Stepwise changes to a minibinder against a DUF6817 protein

The target is a bacterial DUF6817 domain-containing protein.

Target sequence: MTDPQYKAMTRFLRDIGTESVPHTDTVFLAHLIGVYNDLRDWNASTAVCRAGMFHSIYGTEMFQTFALPLEQRDEVRELIGDHAEFVAWVNCVMDRETFDQQLDASAPYSIRNRVTGEPIEMDETQFTDLCIVHLCDWLEQLPRLKKWDFRRGPYRKIAERLGGIALSSFDDVYADEPAEPAASA

Starting binder sequence: EDLKGMTDEEVAREAHRRYLEKQAEREANGESVSPAEILEEVIEDLAEIFERAGSKSEEDVVAIVYIMIFV

Here is the predicted structure of the unmutated complex.
Amino acid sequence: MTDPQYKAMTRFLRDIGTESVPHTDTVFLAHLIGVYNDLRDWNASTAVCRAGMFHSIYGTEMFQTFALPLEQRDEVRELIGDHAEFVAWVNCVMDRETFDQQLDASAPYSIRNRVTGEPIEMDETQFTDLCIVHLCDWLEQLPRLKKWDFRRGPYRKIAERLGGIALSSFDDVYADEPAEPAASA
Amino acid sequence: EDLKGMTDEEVAREAHRRYLEKQAEREANGESVSPAEILEEVIEDLAEIFERAGSKSEEDVVAIVYIMIFV
Repeated sequence: MTDPQYKAMTRFLRDIGTESVPHTDTVFLAHLIGVYNDLRDWNASTAVCRAGMFHSIYGTEMFQTFALPLEQRDEVRELIGDHAEFVAWVNCVMDRETFDQQLDASAPYSIRNRVTGEPIEMDETQFTDLCIVHLCDWLEQLPRLKKWDFRRGPYRKIAERLGGIALSSFDDVYADEPAEPAASA
Repeated sequence: EDLKGMTDEEVAREAHRRYLEKQAEREANGESVSPAEILEEVIEDLAEIFERAGSKSEEDVVAIVYIMIFV
């Protein structure tokens, strides 16, 4: 269905200066909208789709410079809702190593906030929605970036944990990975 | 300094390190700290190094920067 916040969300992202990296084929906004649309294709909740559009709003583990300051979280919550903002925020501030460790665990989950050093506690719904956003973000980019080996283990675990359309989408995307040449066999 | 044997993840961390270094230099000199300008310099510098080493293309470096930003 239509998301009543869609135009406001895309306008917000444009207004905060989503710039192209000069050597890429993709405008930042196009990637973020792509994740939103792919999550809709997965029949994810409106909150999860919004979290996907905003998944890097505060920066990532490796890069915070384009980021909206964390002091502005209230403004984002008002725009996209509390659950969507929480998932996007965790995706931005999580320590990826501790996130990866939780893939073998069960609720309650604890992921280290790399900015504060404090634990982020999550229930099953929150952690599942984070996994959905994190995987979909990668699958949207992978056919373009062709970095097939980047975090393959963790992303495979996420896909297997989620099952369903997430797993089938993972398999569909990775089916395009070039096979190594085989000697006449 | 030889970046030849680095994994994509190591290159992404090196790209971020170079980014912060250029940002700090620009701040100290009263120059523009535009993220796009600084990223362009980082990409160009790394692409030149890897092309001379024959190890990674400019396209590879751009992909790694994209990972750094979004993943």

All structures and binding outcomes here are computed predictions, not measurements.

Round 1 makes three binder changes, p.Glu40Tyr, p.Met68Val and p.Ile69Tyr. Glu40, in helix 2, lies against target His23. In helix 3, Met68 touches target Met62 and Phe63 and hydrogen-bonds through its backbone to Thr60, while Ile69 meets target Phe28 and Phe63. Swapped into the starting design, the changes severely impair predicted binding. The binder can no longer be placed reliably. Disturbed hydrophobic packing is a plausible cause, but no single change can be blamed.

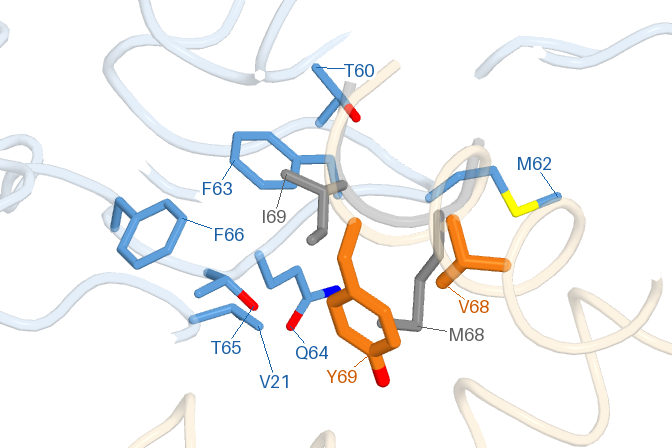
Binder changes p.Ile69Tyr and p.Met68Val near target Thr60, Met62 and Phe63, with old side chains gray, new ones orange and target residues blue. In every panel, a dashed line is a polar contact in that particular model; a bond that most other predictions lack is treated as absent in the text.

Round 2 tries p.Ile64Phe in helix 3, where Ile64 only grazes target Lys147. The change lowers predicted affinity. The bound arrangement becomes uncertain; perhaps a rigid aromatic ring fits poorly at this edge of the interface.

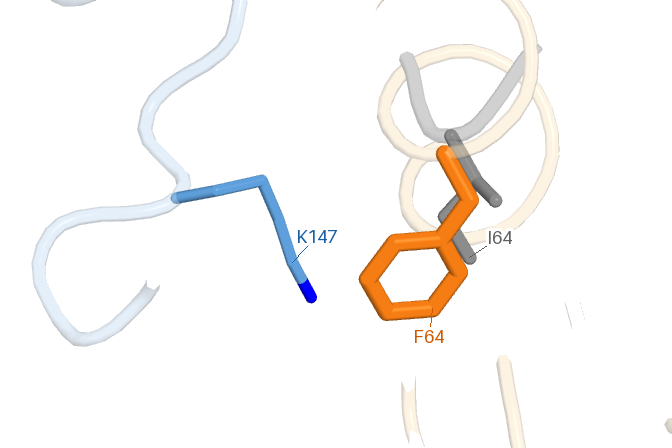
Binder change p.Ile64Phe beside target Lys147.

Round 3 tries p.Asp60Trp, replacing a helix 3 residue that forms a salt bridge with target Lys147. Under this change, modelled binding is far worse, and the starting sequence remains the working design. No dependable complex emerges. Tryptophan is bulky and cannot pair with the lysine's positive charge, either of which could explain the drop.

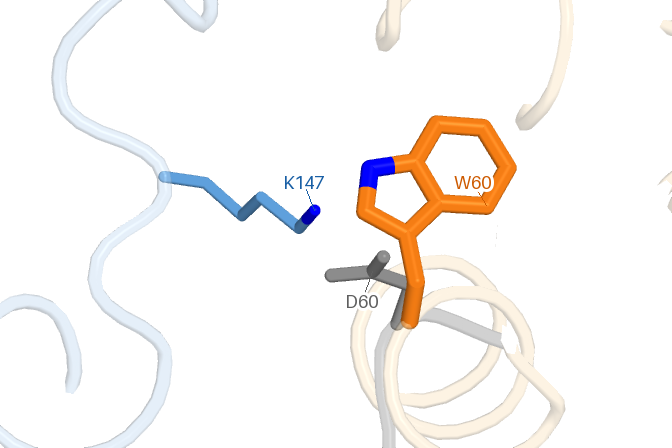
Binder change p.Asp60Trp beside target Lys147.

Round 4 pairs p.Pro35Leu with p.Phe50Leu, both in helix 2. Pro35 rests on target Thr65, while Phe50 has no lasting contact with the target. For this variant, the predicted strength of binding grows, and both changes enter the working design. Leu35 keeps target Thr65 and reaches Val21, binder Asp60 now also presses against target Lys147, and Leu50 stays out of the interface. The added nonpolar contact may help, though an indirect effect of Leu50 cannot be excluded.

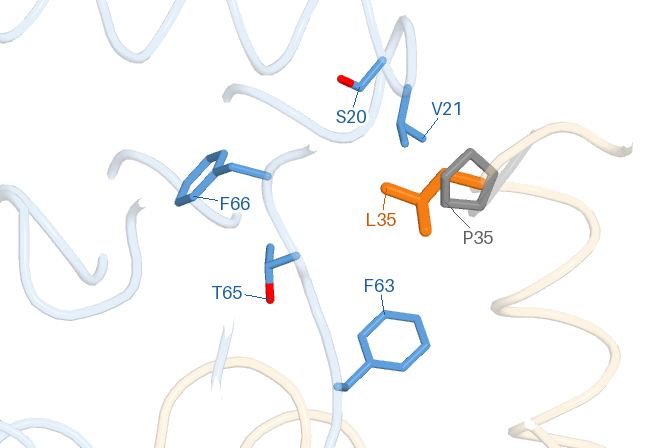
Binder change p.Pro35Leu near target Ser20, Val21, Thr65 and Phe66.

Round 5 combines p.Ile38Phe and p.Ile69Asn. Ile38, in helix 2, makes no consistent target contact, whereas Ile69 sits against target Phe28 and Phe63. Set against the working design, the variant is far inferior in computed binding. Its position on the target is unresolved. A polar amide between aromatic rings probably sheds water without gaining hydrogen bonds, although the larger residue at 38 could also contribute.

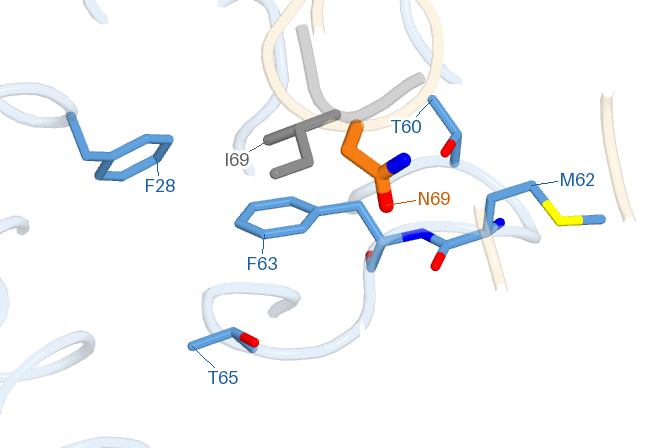
Binder change p.Ile69Asn near target Phe28, Met62 and Phe63.

Round 6 makes p.Glu9Asn and p.Ile69Val. Glu9, in helix 1, leans on target Phe150, and Ile69 on target Phe28 and Phe63. This binder is expected to bind much less avidly than the working design. Asn9 merely brushes target Met62, and Val69 keeps only Phe63. Binder Leu35 and Asp60 also lose their packing with target Val21 and Lys147, respectively. Valine, one carbon smaller, may be too short to span both rings, but its effect is not separable from that of Asn9.

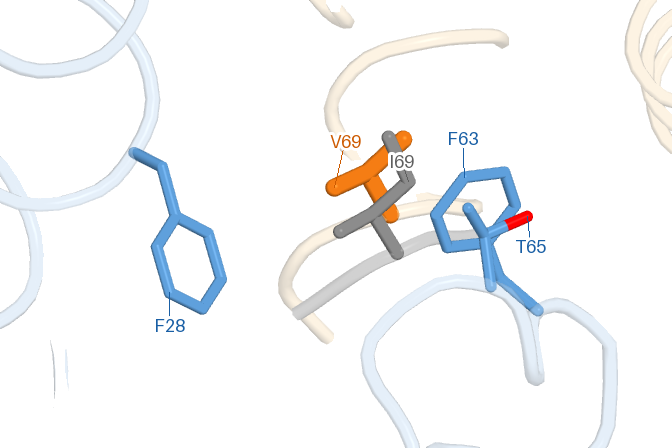
Binder change p.Ile69Val near target Phe28, Phe63 and Thr65.

Round 7 introduces p.Ala12Thr and p.Met68Phe. Ala12, in helix 1, lightly touches target Met62; Met68 lies against the same residue, with its backbone bonded to target Thr60. Placed in the working design, the pair greatly impairs predicted binding. Thr12 contacts Met62, and Phe68 keeps the old partners and adds target Phe63. Binder His16 gains a hydrogen bond to the target backbone at Glu61, as does Tyr19 at Gln64 and Thr65. Binder Arg13 loses its salt bridge to target Glu61 and its contact with Met62. These mixed shifts do not explain so large a drop.

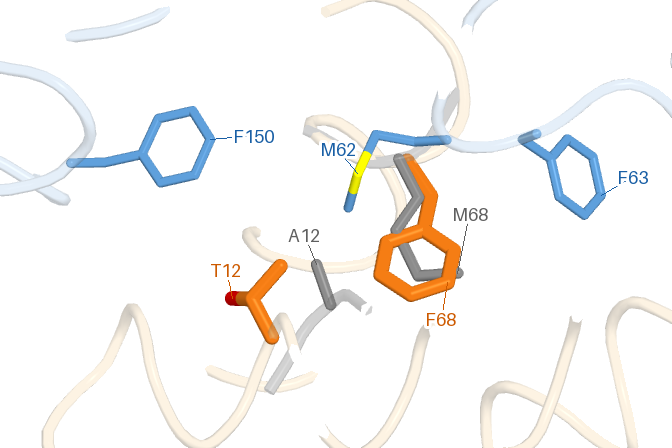
Binder changes p.Met68Phe and p.Ala12Thr near target Met62, Phe63 and Phe150.

Round 8 tries p.Asp8Phe in helix 1, where Asp8 lies against target Lys147 and forms a salt bridge with it. The change sharply lowers computed affinity. Phe8 meets target Phe150 instead, and binder Phe70 gains target Gln141. Binder Glu9, Arg13 and Leu35 lose their links to target Phe150, Glu61 and Val21, respectively. An aromatic contact seems a poor substitute for the charge pair, which may help hold the binder in register.

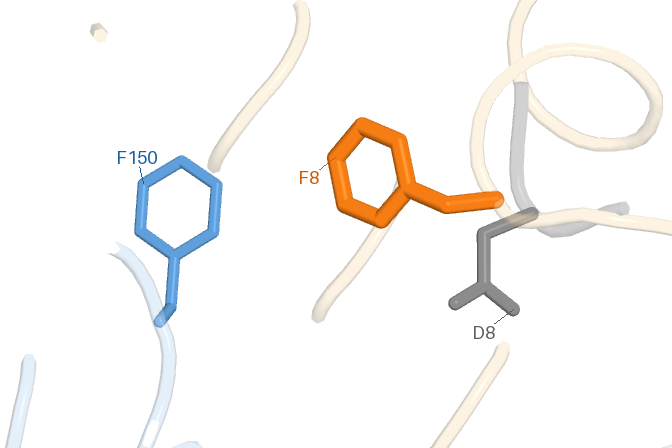
Binder change p.Asp8Phe beside target Phe150, with the old binder laid onto the new pose.

Round 9 combines p.Asp8Leu and p.Leu35Met. Asp8 pairs with target Lys147, and Leu35 touches target Val21 and Thr65. Under these changes, predicted binding is much worse. Leu8 turns to target Phe150, and Met35 to target Phe28, Phe63 and Phe66. Binder His16 and Phe70 pick up target Phe63 and Gln141, respectively, but Glu9 again loses Phe150 and Arg13 its salt bridge. The resemblance to round 8 suggests that removing Asp8 is costly, whatever Met35 contributes.

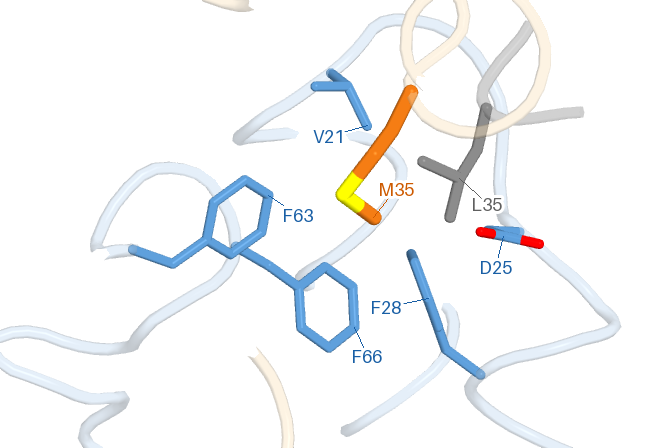
Binder change p.Leu35Met near target Val21, Phe28, Phe63 and Phe66, with the old binder laid onto the new pose.

Round 10 tries p.Phe70Ile at the end of helix 3. Phe70 nestles among target Phe28, His31 and Leu32, its backbone hydrogen-bonded to His55. For this variant, the modelled strength of binding shrinks greatly. Ile70 trades target Leu32 for Gln141 and keeps the rest, while binder Glu9 gains target Arg151 and His16 bonds to the backbone of target Glu61. The smaller, branched side chain probably fills this pocket less well than a flat ring.

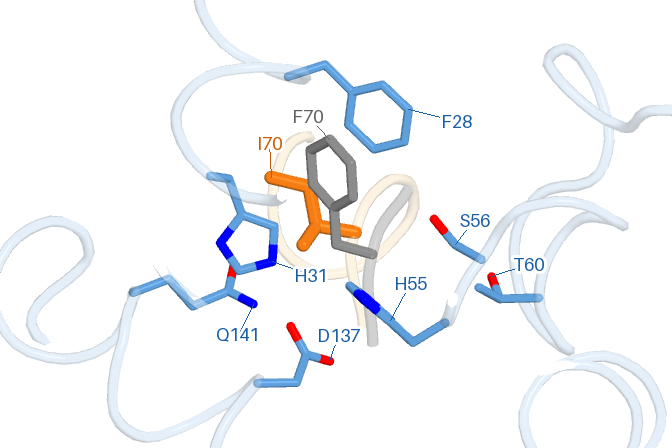
Binder change p.Phe70Ile near target Phe28, His31, His55 and Gln141.

Round 11 applies p.Leu35Pro, p.Ile64Leu and p.Tyr66Phe. Leu35 contacts target Val21 and Thr65, Ile64 skims target Lys147, and Tyr66, in helix 3, touches target Val27 and Leu145. Compared with the working design, the variant shows superior predicted binding, and all three changes are carried forward. The restored Pro35 meets target Ser20, Thr65 and Phe66, Leu64 has no stable contact, and binder Phe66 adds target Phe28. Binder His16 and Tyr19 form the hydrogen bonds seen in round 7. Dropping the tyrosine hydroxyl may suit this nonpolar patch, but no change is tested alone.

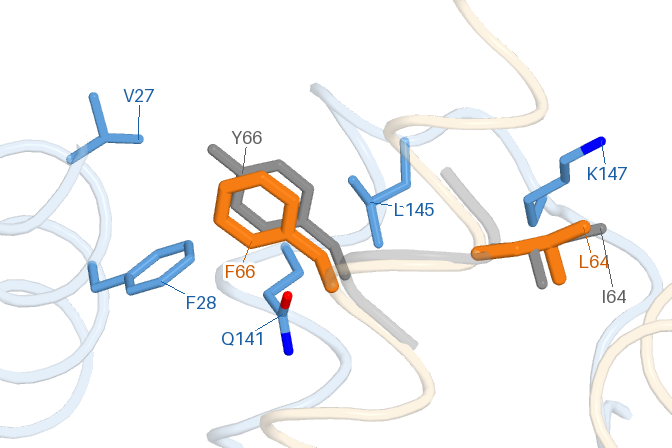
Binder changes p.Tyr66Phe and p.Ile64Leu near target Val27, Phe28, Leu145 and Lys147.

Round 12 makes p.Pro35Ser, p.Ala36Ser and p.Phe70Tyr. Pro35 sits on target Ser20, Thr65 and Phe66, neighbouring Ala36 just reaches Ser20, and Phe70 occupies the pocket of target Phe28, His31 and Leu32. The variant is predicted to bind far less avidly than the working design. No trustworthy placement is found. Each change adds a hydroxyl; that of Tyr70 may crowd the pocket, though the serines could also unsettle helix 2.

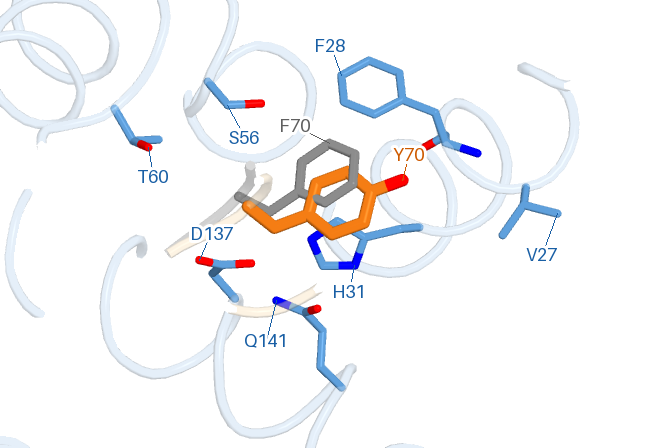
Binder change p.Phe70Tyr near target Phe28, His31, Asp137 and Gln141.

Round 13 tests p.Ile69Tyr alone. Ile69 now contacts target Phe28, Phe63 and Phe66. Swapped into the working design, the change badly impairs computed binding. As in round 1, the complex is too uncertain to read. This aromatic cluster appears to need a closely fitting nonpolar side chain, and tyrosine is both larger and more polar than isoleucine.

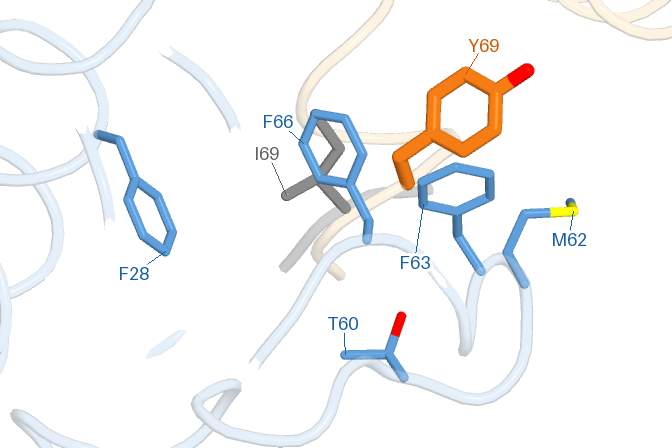
Binder change p.Ile69Tyr near target Phe28, Phe63 and Phe66.

Round 14 tries p.Ala12Leu, with Ala12 now resting against target Met62. The change raises predicted affinity and joins the working design. Leu12 spans target Met62 and Phe150, and binder Leu64 comes against target Lys147. Binder Asp60 loses its packing there but keeps the salt bridge, and Arg13 lets go of target Glu61 and Met62. Leucine likely fills a hydrophobic gap that alanine and threonine are too short to cross. Arg13 loses the same contacts in round 7, so that loss alone is unlikely to explain the earlier drop.

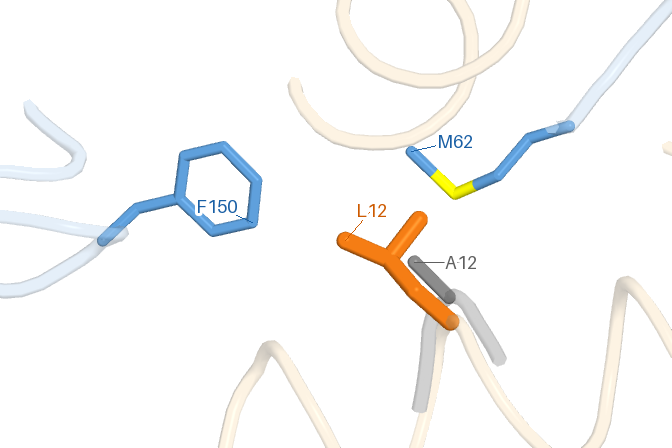
Binder change p.Ala12Leu near target Met62 and Phe150.

Round 15 pairs p.Ile38Thr with p.Ile69Met. Ile38 now touches target Thr65, and Ile69 lies among target Phe28, Phe63 and Phe66. Under these changes, modelled binding is far worse, and neither is kept. The binder has no well-defined position. Flexible methionine may match the cluster less well than isoleucine, though Thr38 could share the blame.

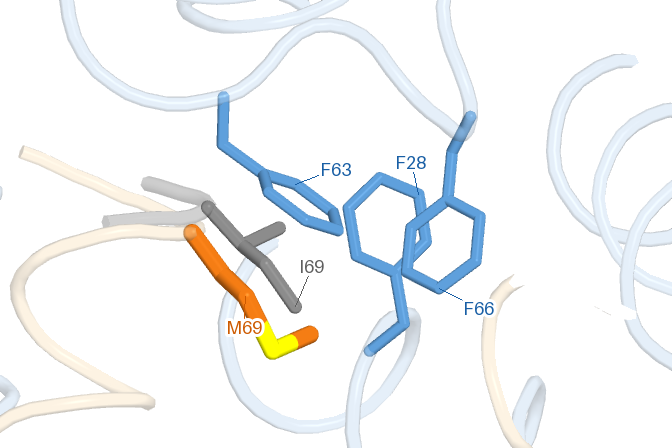
Binder change p.Ile69Met near target Phe28, Phe63 and Phe66.

The best design overall comes from round 14. It carries p.Ala12Leu, p.Phe50Leu, p.Ile64Leu and p.Tyr66Phe, and is predicted to bind far better than the start, with a confidently modelled interface.

Final binder sequence: EDLKGMTDEEVLREAHRRYLEKQAEREANGESVSPAEILEEVIEDLAEILERAGSKSEEDVVALVFIMIFV

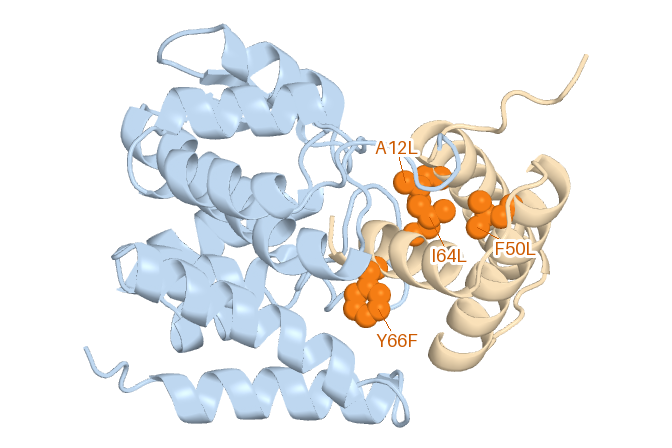
The whole final complex, with the target pale blue, the binder pale orange and side chains that differ from the start as orange spheres.

Against this target, the predictions favor a closely fitted hydrophobic end to binder helix 3: Phe66 on target Val27, Phe28 and Leu145; Ile67 on target Trp138, Lys147 and Phe150; Met68 on target Met62; Ile69 among the target's Phe28, Phe63 and Phe66; and Phe70 by target His31 and Leu32. They also favor acidic side chains at binder positions 8 and 60 to pair with target Lys147, and leucine at 12 to bridge target Met62 and Phe150. Binder His16 and Tyr19 add hydrogen bonds to the target loop from Glu61 to Thr65.

The predictions disfavor trading either aspartate for a hydrophobic residue, and placing phenylalanine at binder position 64, tyrosine at 69 or isoleucine at 70. The other substitutions tried at 68 to 70 also fare poorly, though only in combinations. Extra contacts alone do not ensure better predicted binding; shape and charge pairing appear to matter more.